Researcher: The target is a CRP-like cAMP-activated global transcriptional regulator from Desulfovibrionaceae: MKSSYNQLAKELLDAYARRSQQTMAQITETTVPSGTLIINQEELLESVFIVLHGSMKIHLNTTKGTEYLVAIIGPGELIGEVEALTEDLATCSVTAMTESRVAKISQYAYRCWLKDDHEFTQLINRIISKRLQMLTKRSAIRLSYPMEYSVLKLLKMASIQNEPKKFDISKDGIANYLGTSVRSINRILKDLQSKKVLSTSKTIEIISMDNLEKALRAHNE

The starting binder is a nanobody, numbered sequentially rather than by an antibody scheme: QVQLVESGGGLVQPGGSLRLSCAASGFTLSDSVMNWVRQPPGKGLEWVSGIFWDSDTSVYADSVEGRFTIIRDNDKKMVYLQMTSLKTEDTAVYYCAKDWWGWIPPLGLFFDHEGQGTQVTVSS

A model of the two together, with the target as the first chain:
């Protein structure tokens, strides 16, 4: 039976509703207004949270003062559960995007709940496993997609600036400009050659601008 | 299976209104987070709005908050985007997208959209 990520969130809320009296006594529920900072980046986390209602944004603040949105999470999602086991400081800040209700659980109580309730532990394992699978897939696509797209953009811009579509651009030069390895560039060039965008005999030569444009459009879809 | 069919786009003047529709089939709509994403001319996909499976929680990109409203109707298997105070920068192809793994990718690459989208053109 396949469990969607949303179904796992519903199962977590069900498990929370069925929590033991002992577990319940160690949990505080609170409602927070929109804009409330739940976790501040670089602080020691002492608690795990469950979103009961509402939504939160996970974000990073850079030293240049910009804010990067990492994720938006909603009902039935956990916050701080990884740090409860790794003992790391918070990598990200968490802020309520809407008026939200959360369950606040000390790390000790969370670990006791894991120890005392096998079904809860199996559910948490499934949630973390599904999240890891999803994150792994997205990270692989994100890394591959930006780099091939960047190579295509570089080649397109070079072709506009040079009337011959042959370029004396070394693989090392491309890798250096794009901040990646030559191995990664080799893989991308092989893929583009298979798509009949270019050839790599002695120099890199674009053999079809139409195929280059098609490959660029595929990345924008 | 999953089918998402967008409609309701068109040409409007700045300040105008439109309501986009998304007919959903092939999955249990009430179990899903539903989203609207858009592709402006010459740009990649950008997220516009989402509504969680509980139907009470909706979230919006800063650029549209206060102007757009996402609505879910599980009985009719429809998702809507009510747009008001439209601006020229809202010109895009709009797609609805199923599900959300708790992540908003910057490039919109991880949204699962299946339809052809519906064109919204805001022309001064």
């Amino acid at each position: 039976m396949k469990s969607s990520y949303n179904q796992l969130a519903k199962e977590l809320l069900d498990a929370y509703a069925r929590r033991s009296q002992q577990t319940m006594a160690q949990i505080t529920e609170t409602t927070v207004p929109s804009g409330t900072l739940i976790i501040n980046q670089e602080e020691l986390l002492e608690s795990v949270f469950i979103v009961l209602h509402g939504s939160m944004k996970i974000h990073l603040n850079t030293t240049k003062g910009t804010e990067y949105l990492v994720a938006i999470i909603g009902p039935g999602e956990l916050i701080g559960e990884v740090e409860a086991l790794t003992e790391d400081l918070a990598t990200c800040s968490v802020t309520a995007m809407t008026e939200s209700r959360v369950a606040k659980i000390s790390q000790y109580a969370y670990r006791c709940w894991l120890k005392d309730d096998h079904e809860f532990t199996q559910l948490i394992n499934r949630i973390i496993s599904k999240r890891l699978q999803m994150l792994t897939k997205r990270s692989a696509i994100r890394l591959s997609y930006p780099m091939e797209y960047s190579v295509l953009k570089l080649l397109k811009m070079a072709s506009i600036q040079n009337e011959p579509k042959k370029f004396d651009i070394s693989k090392d030069g491309i890798a250096n400009y794009l901040g990646t390895s030559v191995r990664s560039i080799n893989r991308i060039l092989k893929d583009l050659q298979s798509k009949k965008v270019l050839s790599t005999s002695k120099t890199i030569e674009i053999i079809s601008m139409d195929n280059l444009e098609k490959a660029l459009r595929a990345h924008n879809e | 299976q999953v089918q998402l069919v967008e409609s309701g786009g068109g040409l409007v003047q700045p300040g105008g209104s439109l309501r986009l529709s998304c007919a959903a089939s092939g999955f249990t709509l009430s179990d899903s987070v539903m989203n609207w994403v858009r592709q402006p001319p010459g740009k990649g996909l950008e997220w516009v709005s989402g509504i969680f499976w509980d139907s009470d929680t909706s979230v919006y990109a800063d650029s549209v908050e206060g102007r757009f409203t996402i609505i879910r109707d599980n009985d009719k298997k429809m998702v809507y985007l009510q747009m008001t105070s439209l601006k020229t920068e809202d010109t895009a192809v709009y797609y609805c997208a199923k599900d959300w793994w708790g992540w908003i990718p910057p490039l919109g690459l991880f949204f699962d959209h299946e339809g052809q989208g519906t064109q919204v053109t805001v022309s001064s």

How does it sit?

Modeller: All structures and binding outcomes here are computed, not measured. In the nanobody's CDR2 loop, F52 lies against target S55 and I72 through P75, with W53, D54 and T57 making contacts alongside. Binder W47 meets target I72, V59 meets M97, and F110 meets R142. Binder D31 forms a backbone hydrogen bond to target N6 and a salt bridge with K10.

Researcher: Taking that as the parent sequence, what does T57R do?

Modeller: It scores below the parent sequence. Binder T57 rests against target loop residue G54, whereas the arginine variant cannot be placed reliably. A long, charged side chain may fit poorly so near the target backbone.

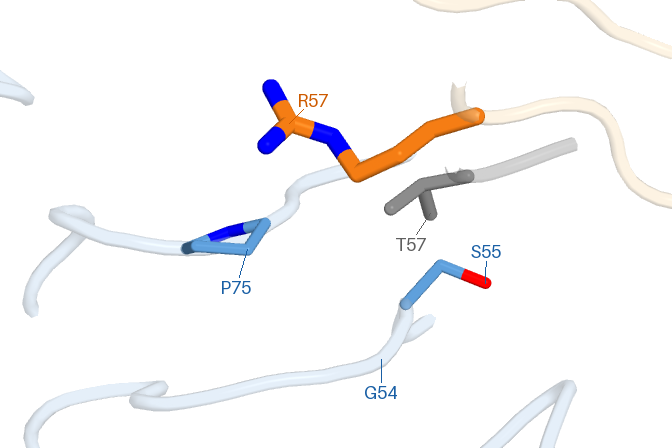
T57R near target G54, S55 and P75, with the old side chain gray, the new one orange and target residues blue. Dashes in these pictures mark polar contacts in a single prediction; the discussion ignores those that don't recur across predictions.

Researcher: And W53G?

Modeller: Predicted binding is weaker. The tryptophan spans target helix residues N6 and K10 and loop residue P75. With glycine the binding arrangement is uncertain, plausibly because that broad surface is gone.

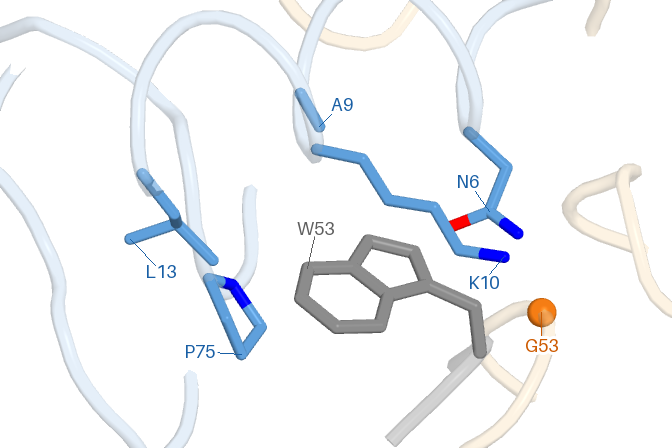
W53G with target N6, A9, K10, L13 and P75.

Researcher: What about V33Y, in CDR1?

Modeller: It comes out behind in the prediction. Valine only grazes target N6, and tyrosine leaves no dependable pose. The ring may be too bulky, though the contacts don't establish that.

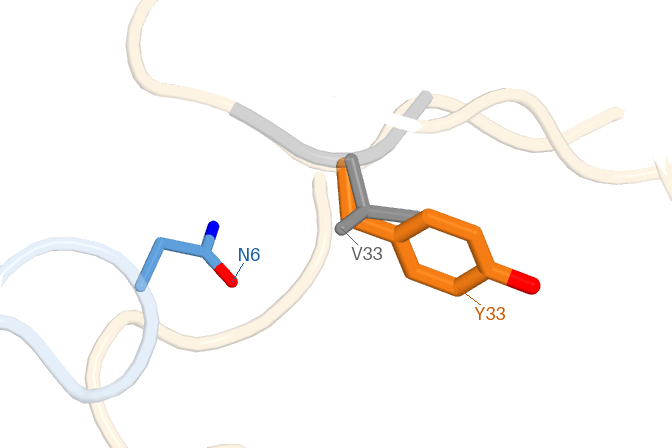
V33Y overlaid on the parent pose, with target N6.

Researcher: How does F52T fare?

Modeller: Predicted affinity is lower. Phenylalanine covers target S55, I72, I73, G74 and P75; the threonine variant has no clear placement. A small polar group probably cannot cover this largely nonpolar patch.

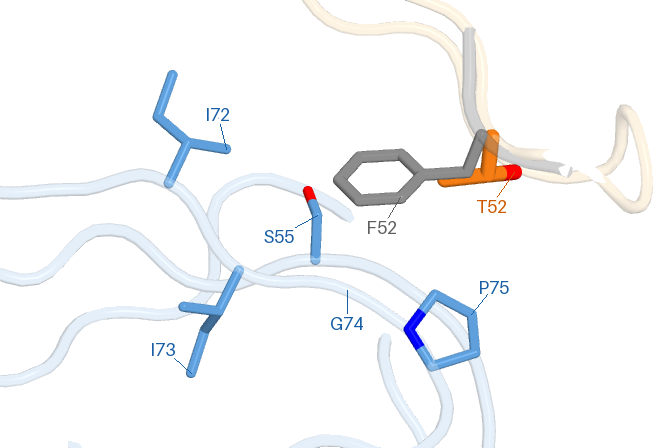
F52T overlaid on the parent pose, with target S55 and I72 through P75.

Researcher: And F52R?

Modeller: That also scores below the parent sequence, with no trustworthy pose. Arginine is large but flexible and charged, which suggests that size alone cannot replace the ring.

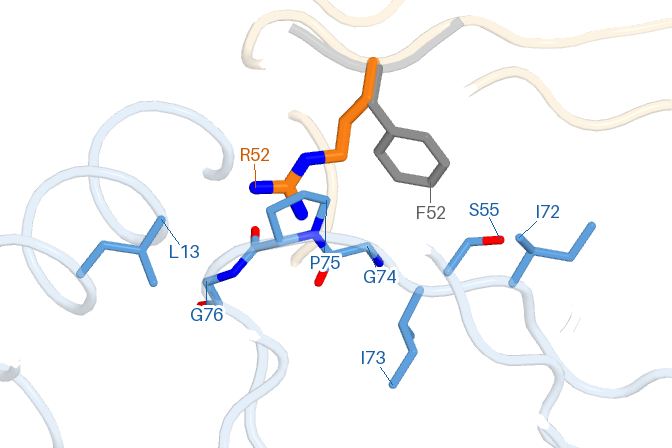
F52R overlaid on the parent pose, with target L13, S55 and I72 through G76.

Researcher: What happens with F110Q, in CDR3?

Modeller: Predicted binding weakens. The phenylalanine lies against target R142, and with glutamine the docking becomes uncertain. An aromatic face may suit arginine better than an amide does.

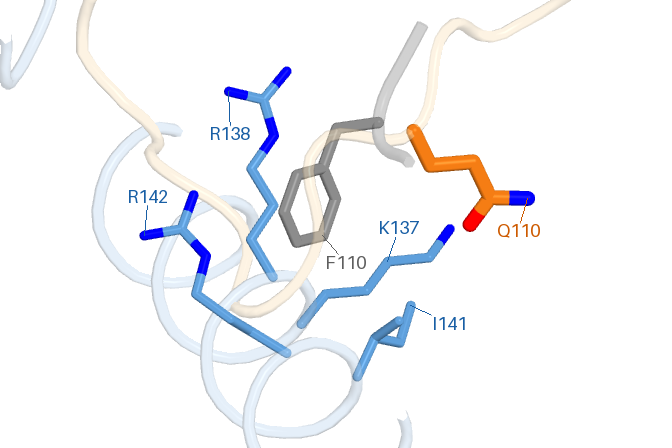
F110Q overlaid on the parent pose, with target K137, R138, I141 and R142.

Researcher: How about T57Q?

Modeller: It falls behind in the prediction. Threonine's contact with target G54 gives way to an unresolved pose. Glutamine is neutral, so length, which it shares with arginine, seems a likelier problem than charge.

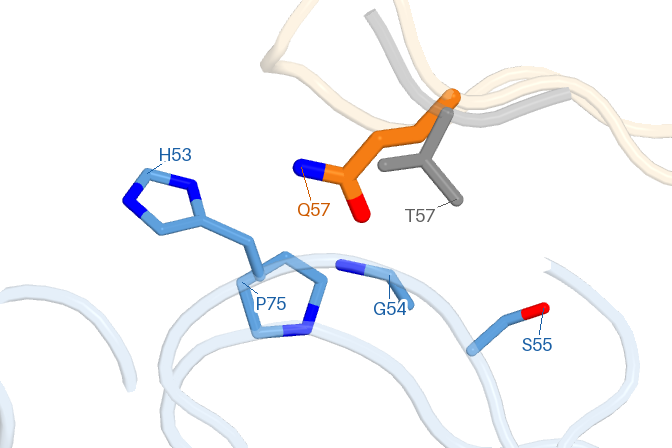
T57Q overlaid on the parent pose, with target H53, G54, S55 and P75.

Researcher: And next door, S58R?

Modeller: It scores about level with the parent sequence. Either side chain only brushes target T98, so this position seems to contribute little. The starting design remains the parent sequence.

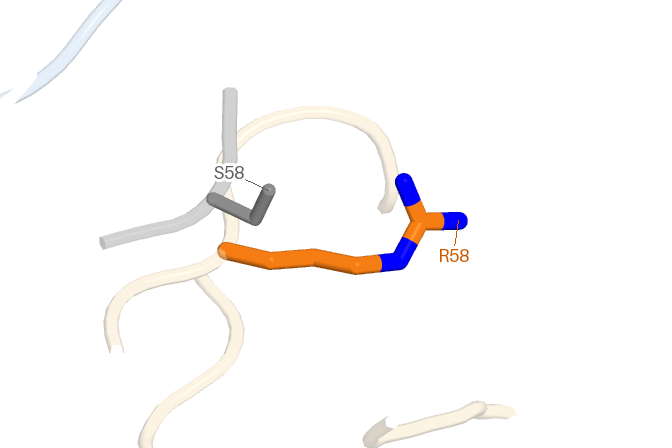
S58R, with no target residue close enough to draw.

Researcher: What does W101D do in CDR3?

Modeller: Predicted binding is far stronger, and this becomes the parent sequence. Tryptophan has no consistent target contact, while aspartate sits against helix residue M134. The pose shifts: binder W53 hydrogen-bonds to the backbone of target P75, binder I104 makes a backbone-to-backbone hydrogen bond with target I72, and binder P106 meets target V70. Removing the bulky ring may let CDR3 settle along the target strand, so the gain need not come from charge.

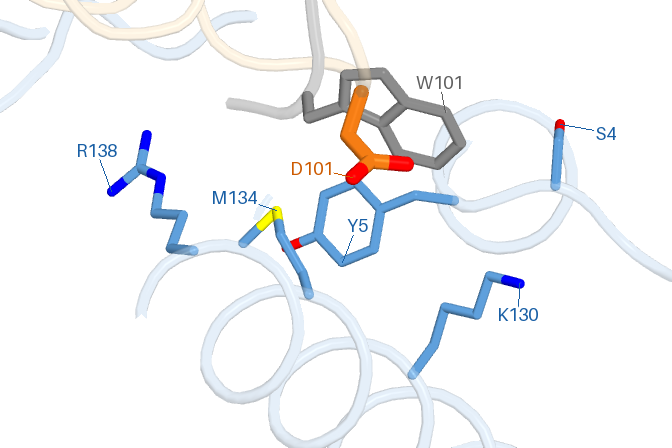
W101D with target S4, Y5, K130, M134 and R138.

Researcher: On that background, what about I104V?

Modeller: Predicted affinity drops. Isoleucine both rests on target I72 and hydrogen-bonds to its backbone; valine merely skims V70, A71 and R138. As the pose moves, binder W53 loses its bond to target P75, and binder W103 loses contact with target I73 and its hydrogen bond to E77. Isoleucine's extra carbon may help hold the loop in register.

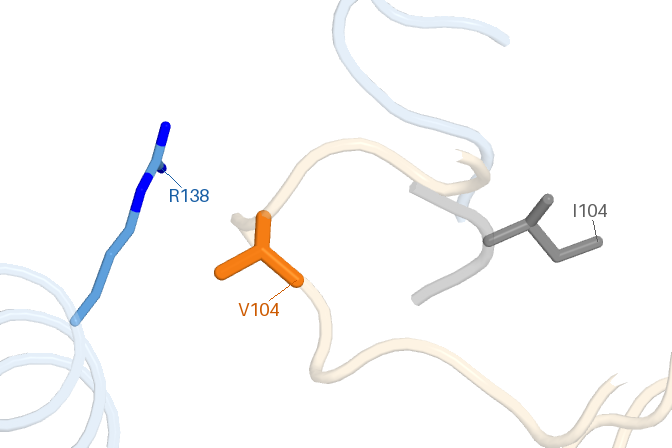
I104V with target R138, the parent binder overlaid on the new pose.

Researcher: How does F52V compare?

Modeller: It scores far below the parent sequence. The ring covers target I72 through P75, and valine yields no reliable placement. Taken with threonine and arginine, this suggests the patch needs a broad, flat side chain as well as a nonpolar one.

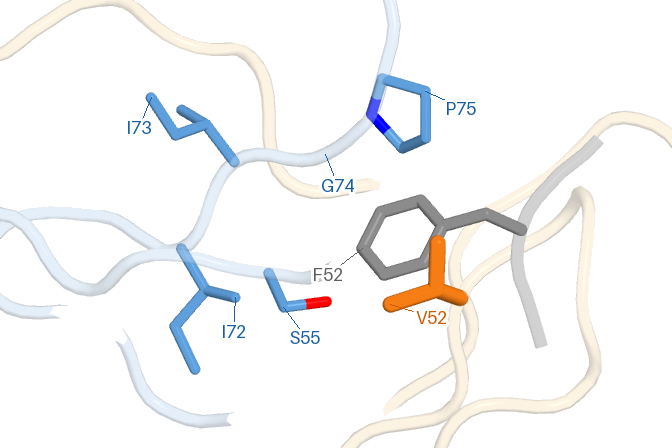
F52V with target S55 and I72 through P75.

Researcher: What about P105W?

Modeller: It comes out ahead in the prediction and joins W101D in the parent sequence. Proline scarcely reaches target V70 and R138, while tryptophan contacts strand residues V70 and A71 and helix residues M134 and R138, probably filling the space between them.

Elsewhere, binder V59 gains contact with target I72, and target R138 gains a salt bridge with binder D99 and contact with W100. In exchange, binder L45 leaves target I160, and binder P106 leaves V70 and M157.

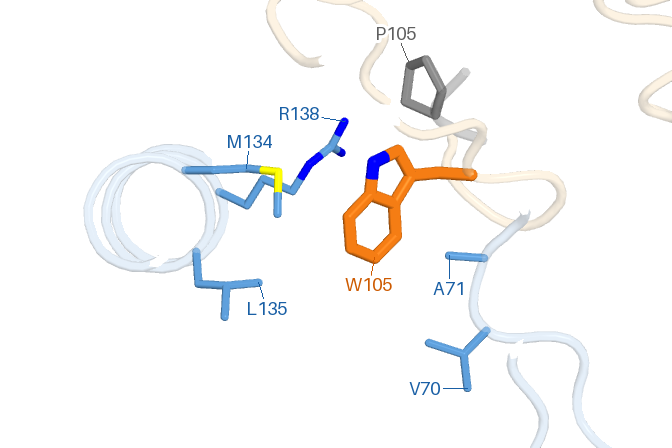
P105W with target V70, A71, M134, L135 and R138.

Researcher: And the L107D trial?

Modeller: Predicted affinity is higher, so this edit is carried forward too. Leucine makes only glancing contact with target Y68 and L69; aspartate lies against M157. Binder D99 gains a hydrogen bond to target N6, D101 a salt bridge with R131, and F110 contact with R138. Binder D99 and W100 lose their links to R138, and W103 loses target M134. An acid may suit this arginine-rich face, but D107 forms no salt bridge itself, so the benefit may be indirect.

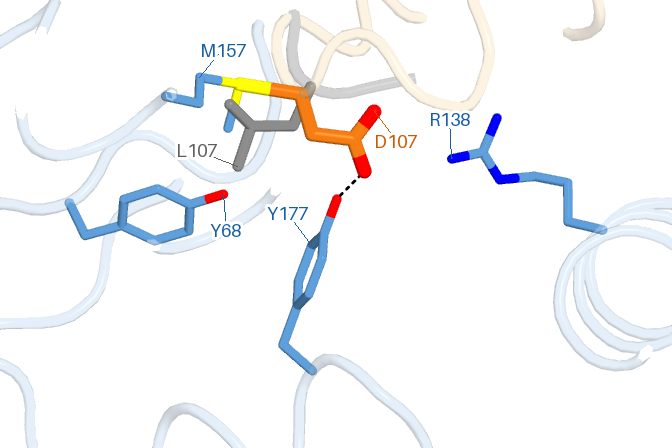
L107D with target Y68, R138, M157 and Y177, the parent binder overlaid on the new pose.

Researcher: What does D107E change?

Modeller: Predicted binding is essentially unchanged, and the parent sequence keeps aspartate. Glutamate trades the target M157 contact for a hydrogen bond to Y68 and a salt bridge with R142, while binder W105 gains target L135. The cost of ordering and desolvating a longer charged side chain may offset the new bonds.

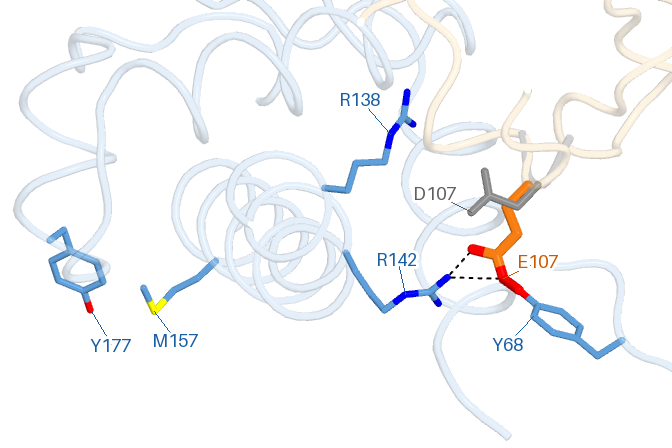
D107E with target Y68, R138, R142, M157 and Y177.

Researcher: And G102V?

Modeller: That scores below the parent sequence. Glycine lightly touches target Y5, N6 and E77; valine presses against Y5 and N6, and the pose shifts. Binder D99 swaps its hydrogen bond to target N6 for a salt bridge with R138, while binder W105 and P106 gain target L135 and I72, respectively. These contacts don't readily explain the decline; perhaps the loop needs glycine's small size or backbone freedom.

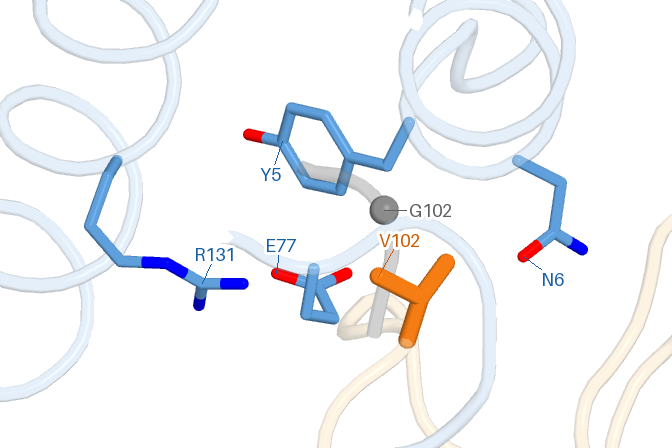
G102V with target Y5, N6, E77 and R131.

Researcher: Which design ranks highest overall?

Modeller: The one carrying W101D, P105W and L107D, which has a confidently modelled interface and far stronger predicted binding than the start: QVQLVESGGGLVQPGGSLRLSCAASGFTLSDSVMNWVRQPPGKGLEWVSGIFWDSDTSVYADSVEGRFTIIRDNDKKMVYLQMTSLKTEDTAVYYCAKDWDGWIWPDGLFFDHEGQGTQVTVSS

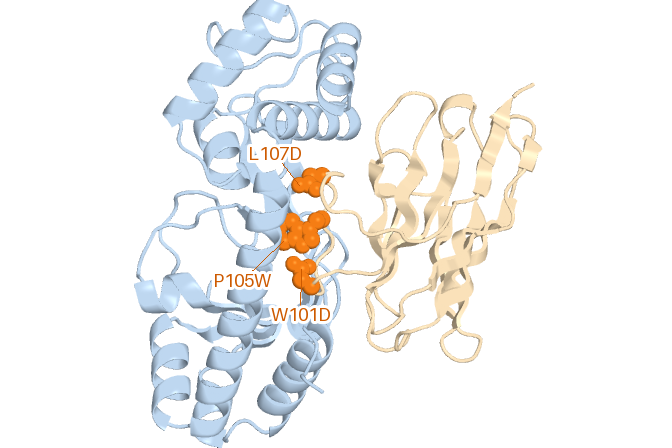
The final complex, with the target pale blue, the binder pale orange and the W101D, P105W and L107D side chains as orange spheres.

Researcher: So what does this target want from a binder?

Modeller: The predictions favor broad aromatic surfaces: binder F52 over target I72 through P75, W53 between P75 and the helix bearing K10, W105 between A71 and R138, and F110 against R138 and I141. They favor a CDR3 seated along the target strand, with binder I104 bonded to the backbone of target I72 and binder W103 to target E77. Aspartate is preferred to tryptophan at binder position 101, and either acid serves at 107.

They argue against shrinking binder F52, W53 or I104, putting polar side chains at 52 or 110, and enlarging V33, T57 or G102, while position 58 tolerates arginine. Added contacts alone do not ensure stronger predicted binding, so each edit needs judging by how the whole interface responds.